A binder for this site on a HicB family toxin-antitoxin protein from Mycobacteriaceae faces a mixed surface: it must cover exposed aromatic and aliphatic side chains while accommodating the acids and arginines around them. Every structure and outcome here comes from computation, and none has been measured.

Target: MYEFKIEIKREGRWWMVYIPEIDGVTQARRLAEAPTMARDYIALDRGIPVSEITVEIASIRMEEPAFRELLDTARQIKHTRAQAAELERESTQQARDFAHWLVTYGVPVRDIAVLLGISPQRVSQLANS

Starting binder: SEREEREARRYLLRTLRQIRRNYREIIEESGGLDAERHEEMYLGFVRDARARYEARLAAIRAAS

Here is the predicted structure of the unmutated complex.
Amino acid sequence: MYEFKIEIKREGRWWMVYIPEIDGVTQARRLAEAPTMARDYIALDRGIPVSEITVEIASIRMEEPAFRELLDTARQIKHTRAQAAELERESTQQARDFAHWLVTYGVPVRDIAVLLGISPQRVSQLANS
Amino acid sequence: SEREEREARRYLLRTLRQIRRNYREIIEESGGLDAERHEEMYLGFVRDARARYEARLAAIRAAS
Repeated sequence: MYEFKIEIKREGRWWMVYIPEIDGVTQARRLAEAPTMARDYIALDRGIPVSEITVEIASIRMEEPAFRELLDTARQIKHTRAQAAELERESTQQARDFAHWLVTYGVPVRDIAVLLGISPQRVSQLANS
Repeated sequence: SEREEREARRYLLRTLRQIRRNYREIIEESGGLDAERHEEMYLGFVRDARARYEARLAAIRAAS
């Protein structure tokens, strides 16, 4: 297996796909195409089977210098979304525990809904989960 | 070898088709905005693909 690094840069409405190790350049319209285009180019240039080539995207840059590194920004956004999903699951568990607890004391579902700021239907779902 | 030359030709034809498709879609989506720049880039990609194919073909034949 041969591994190559590629560097991707937005120029106009194209993604330029640079392959520094072979001083090559190709293109893609969509980012998902870039690894395939690079592997095909490398296979031609080196005379090796495409199946023996893997590529790693080392960078994705905008033409505008102020947006130099897209990969780091995208990673941070994905991390933040994962944290939000975890908090959502935790909040649901807390609401479930709260509803279970109050039902044992005879608190009506409608009143639990007022306390939590959600629908009585949602409280009933939580109390029965 | 004959196989290597066929593979190089397949690469060229597939790549030119992809370049042309991508160019067409860009022109359609942009409504022709910045058309001169995009045409220059398209022609550059075509020239590069052909040059790499010719270089590969020469290397195959030199090794035969």

The binder has 64 residues and engages the target with two helices. Helix 1 runs from target L44 and D40 past M37 to R29 and R13, and helix 2 returns across target W14 and M16 toward Y41 and D45. Each design is made from, and compared with, the best so far, called the incumbent.

The first design carries R52F, and predicted affinity decreases sharply. On helix 2, R52 forms a salt bridge with target D45, hydrogen-bonds to the target's D23 backbone and Y41, and rests against that tyrosine. Phenylalanine offers neither charge nor hydrogen-bond donors, which may be why the mutant cannot be placed reliably on the target.

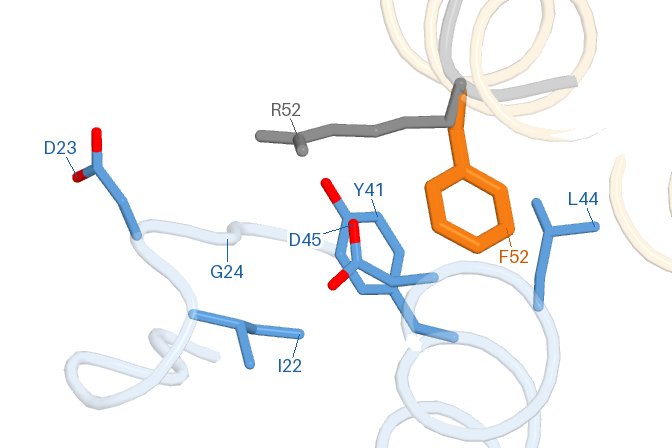
R52F overlaid on the earlier pose, with the old side chain gray, the new one orange, and target residues including D23, Y41 and D45 blue. Dashes in these pictures mark polar contacts in a single prediction; some don't hold up in repeat predictions, and the text doesn't count them.

With D48N, predicted affinity is higher. The helix 2 aspartate only grazes target V25 and Y41, whereas asparagine hydrogen-bonds to Y41. The amide keeps the shape but drops the negative charge, which plausibly suits a region that includes target D23 and D45. This design becomes the incumbent.

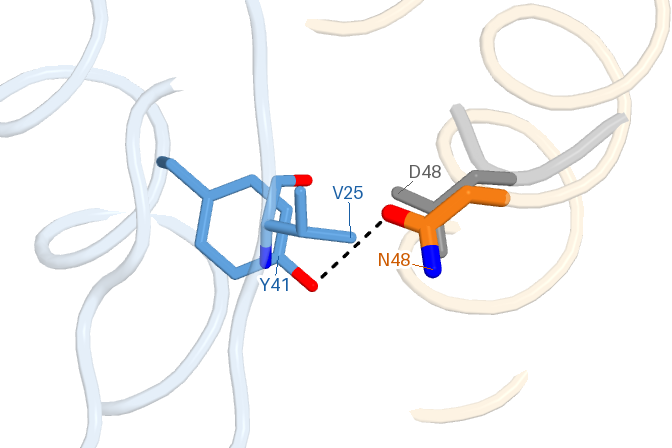
D48N beside target V25 and Y41.

R14E + R52M gives much lower predicted affinity. R14, on helix 1, pairs with target D40, so glutamate would set acid against acid. Methionine cannot reproduce the polar bonds of R52, which in the incumbent also reach the target's I22 backbone. No dependable binding mode emerges, and either mutation could be responsible.

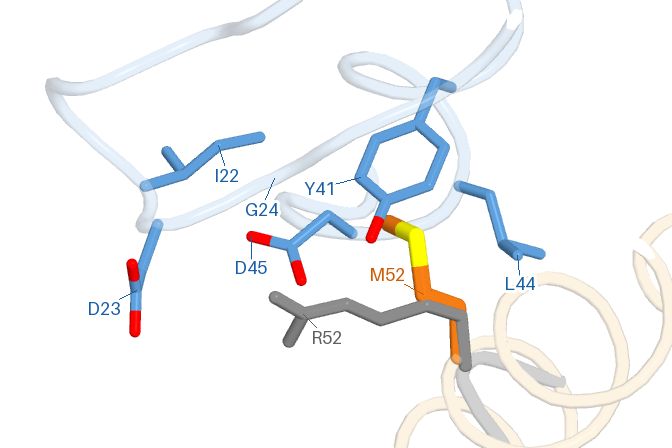
R52M on the earlier pose, near target I22, D23, Y41 and D45.

Predicted affinity decreases steeply with F45D. The helix 2 phenylalanine lies against W14, M16 and Q27 on the target's strands. Aspartate would replace a broad nonpolar ring with a small charged group that is costly to remove from water, a likely reason the complex has no trustworthy arrangement.

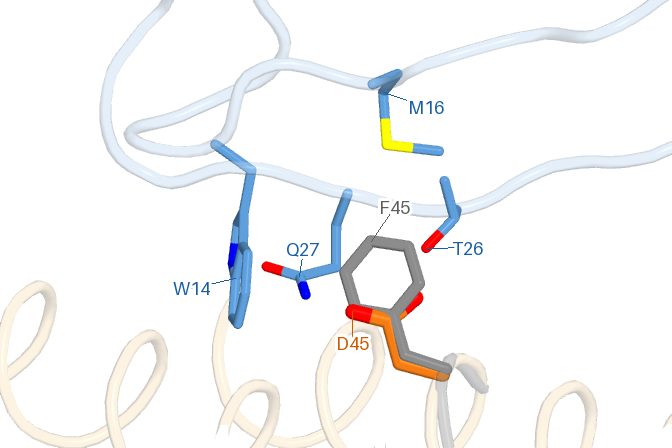
F45D on the earlier pose, facing target W14, M16, T26 and Q27.

E39R leaves predicted affinity about the same. Neither side chain at this helix 2 position holds a steady target contact, which fits its tolerance of a charge reversal. Contacts shift elsewhere: binder R56 gains a hydrogen bond to the target's L44 backbone, while binder N48 loses its bond to target Y41. The mutation is not kept.

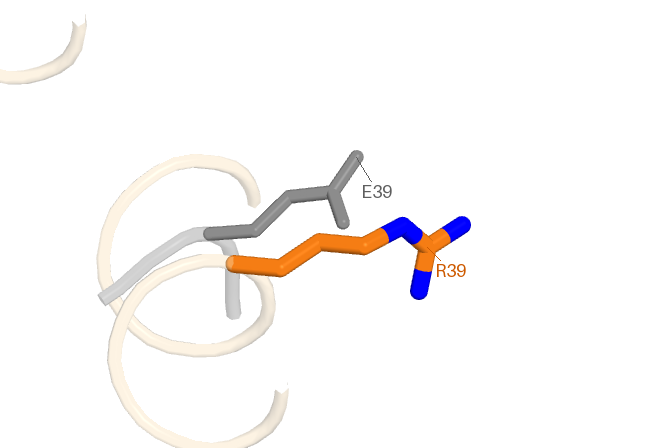
E39R, with no target residue near enough to draw.

For R52H + R56L, both on helix 2, predicted affinity is far lower. Leucine touches target L44, as R56 does. Histidine sits against target Y41, L44 and D45 and hydrogen-bonds to D45, but the salt bridge and the bonds to Y41 and the target backbone disappear. It is probably too short and too weakly charged to replace arginine, though its effect is not isolated.

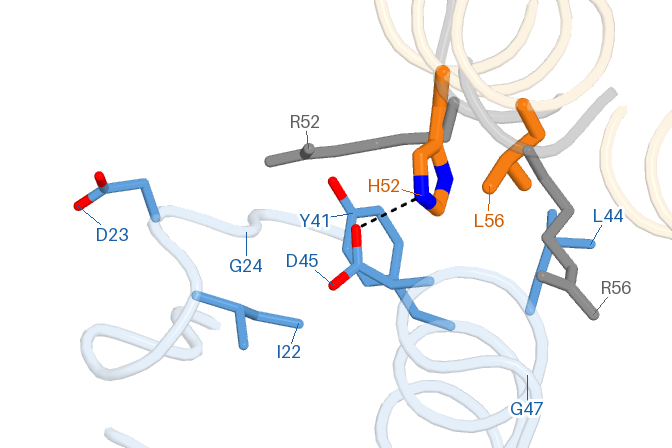
R52H + R56L among target I22, D23, Y41, L44, D45 and G47.

H38K decreases predicted affinity greatly. The helix 2 histidine leans on target R13 and hydrogen-bonds to its backbone. The lysine mutant yields no reliable complex to inspect, but a full positive charge beside that arginine is a plausible cause.

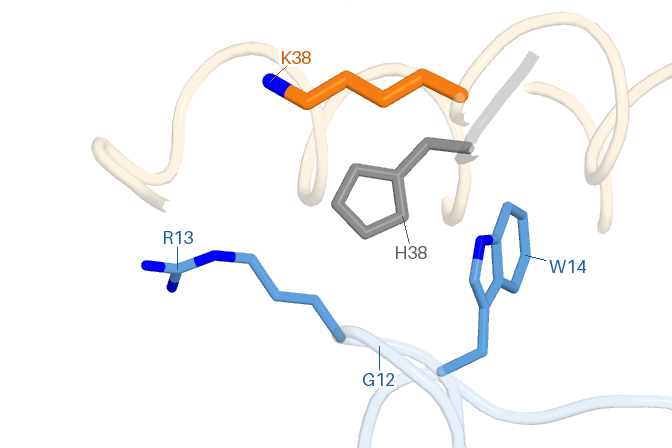
H38K on the earlier pose, by target G12, R13 and W14.

M41F + N48D lowers predicted affinity. On helix 2, phenylalanine keeps methionine's contacts with target E11 and W14 and adds M16, while the restored aspartate still hydrogen-bonds to target Y41. These contacts do not explain the decrease. The returning charge fits the earlier preference for N48, but the rigid ring may also contribute.

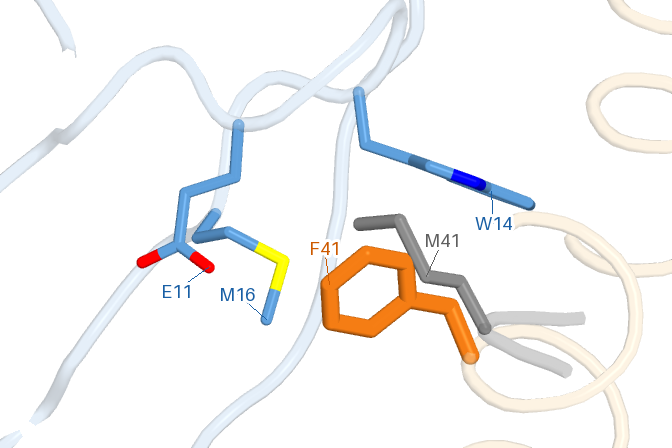
M41F against target E11, W14 and M16.

With F45A + R52Y, predicted affinity is much lower. Alanine removes the ring that covers target W14 and M16, and tyrosine cannot form arginine's salt bridge to target D45. The binder's placement becomes uncertain, and the cost cannot be divided between the mutations.

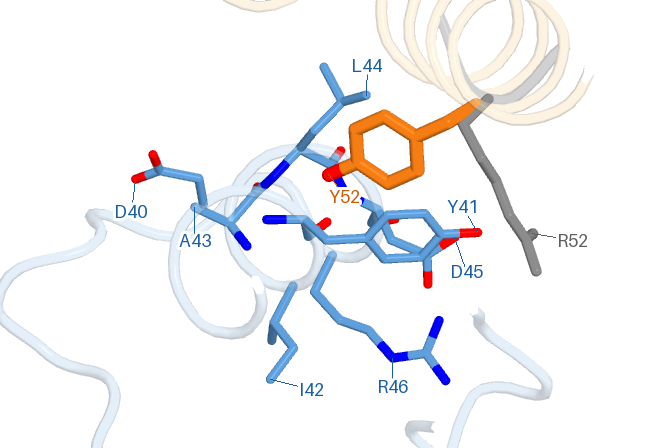
R52Y on the earlier pose, near target Y41, L44 and D45.

Predicted affinity decreases with I26F. Isoleucine, late in helix 1, touches target R13 and W14, but phenylalanine retains only R13. Other helix 1 contacts also go, including those of binder I19 and N22 with target Q27. The larger ring seems to fit this corner poorly and unsettle its neighbours.

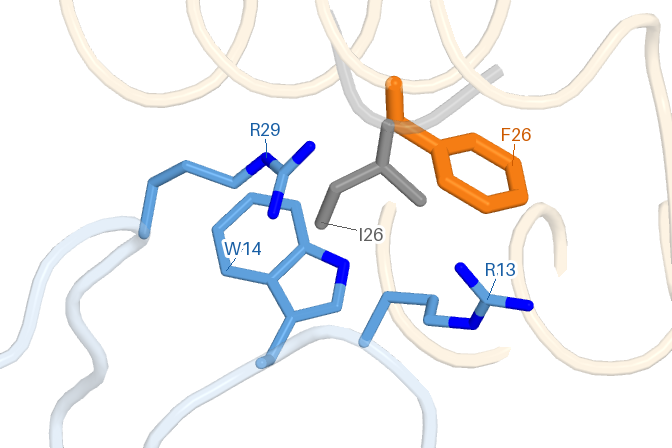
I26F beside target R13, W14 and R29.

Y11D + Q18I brings a large decrease in predicted affinity. On helix 1, Y11 spreads over target D40, Y41 and L44, and Q18 meets target M37. The mutant has no well-defined position on the target. Trading an aromatic ring for an acid near target D40 looks costly, although isoleucine may share the blame.

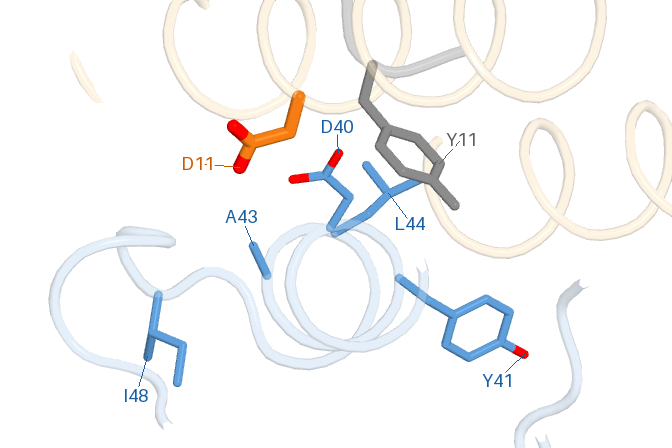
Y11D near target D40, Y41, A43 and L44.

Q18A + H38N increases predicted affinity. Alanine still touches target M37, while asparagine gives up histidine's backbone hydrogen bond and only brushes target R13 and W14. Binder Y11 leaves target Y41 for A43 and V50, hydrogen-bonding to the V50 backbone, and binder N22 and R56 lose contact with target W14 and L44, respectively. The smaller side chains may let the helices settle differently, but neither mutation can be credited alone. Histidine's bond appears dispensable here, suggesting that the earlier trouble lies with lysine itself. Both mutations join N48 in the incumbent.

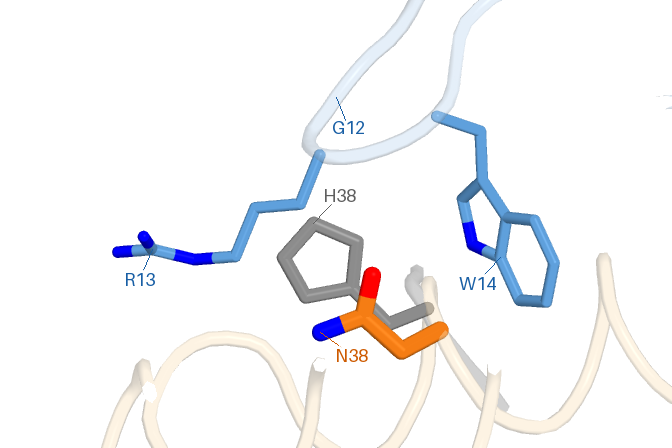
H38N by target G12, R13 and W14.

Under Y53D, predicted affinity is lower. Both side chains at this helix 2 position reach target L44, but a carboxylate is presumably a poorer partner for leucine than an aromatic ring. Elsewhere, binder Y11 loses contact with target D40, and binder R56 picks up target R46.

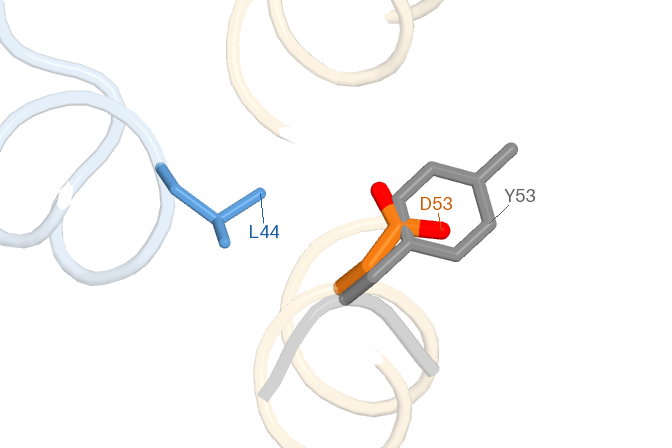
Y53D next to target L44.

Predicted affinity increases with T15I. Threonine on helix 1 scarcely reaches target D40 and Y41, whereas isoleucine nestles against both and against L44, although binder L12 loses its own contact with that leucine. Exchanging a hydroxyl for more hydrocarbon probably fills the space along the target's helix better. I15 is carried forward.

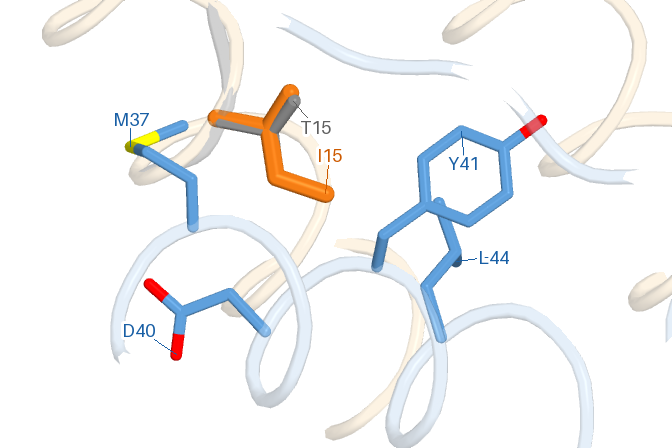
T15I facing target M37, D40, Y41 and L44.

A18H makes little difference to predicted affinity. Histidine contacts target M37 just as alanine and the original glutamine do, so extra bulk at this helix 1 position appears to add nothing. The incumbent keeps alanine.

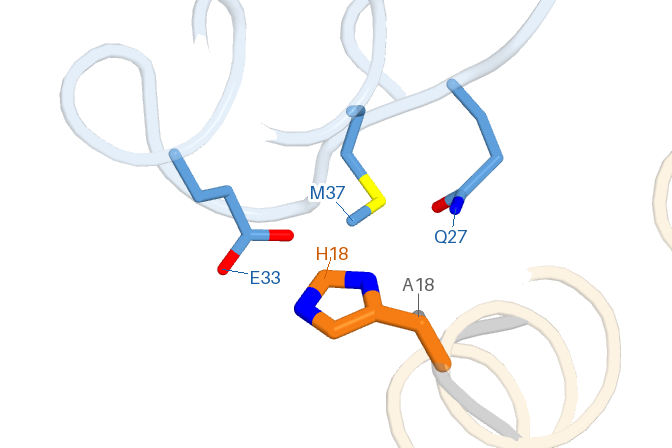
A18H near target Q27, E33 and M37.

With N22D, predicted affinity is essentially unchanged. The helix 1 asparagine hydrogen-bonds to target Q27 and E33 and lies against R29. Aspartate stays against R29, bonds to its backbone instead and forms a salt bridge with target R30, but sits close to the like charge of target E33. Salt bridges also appear elsewhere as some packing is lost. Gains and losses seem to cancel, and N22 stays.

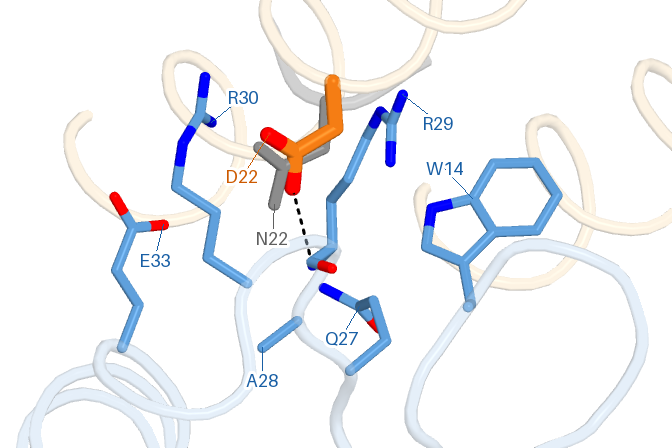
N22D among target Q27, R29, R30 and E33.

The best design overall carries T15I + Q18A + H38N + D48N, and its predicted affinity is far higher than that of the start, with a confidently modelled interface.

Final binder: SEREEREARRYLLRILRAIRRNYREIIEESGGLDAERNEEMYLGFVRNARARYEARLAAIRAAS

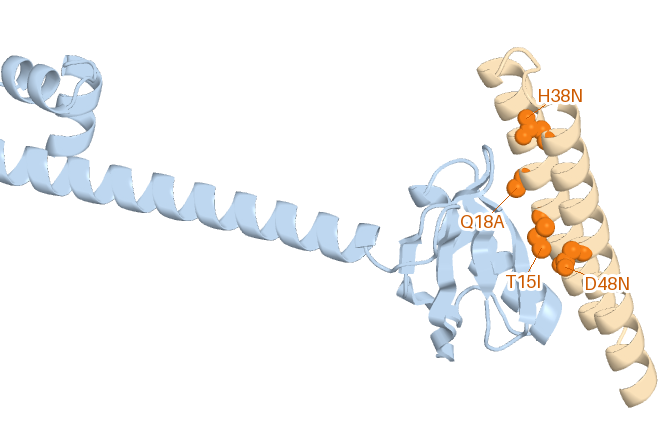
The final complex, with the target pale blue, the binder pale orange, and the side chains changed by T15I + Q18A + H38N + D48N as orange spheres.

The predictions favor a binder with arginine at 52, long enough to join target D45, Y41 and the I22 and D23 backbone, and phenylalanine at 45 to cover target W14 and M16. Around target L44 they favor aromatic or aliphatic side chains at binder positions 11, 15 and 53. They prefer a neutral amide to an acid at binder position 48, isoleucine to phenylalanine at 26, and alanine at 18 together with asparagine at 38. Binder R14, R21, E25, E29 and R37 supply complementary charges, though none is tested alone. The changes to avoid, by these predictions, are replacing binder R52, putting acids against the nonpolar patches, and placing lysine beside target R13.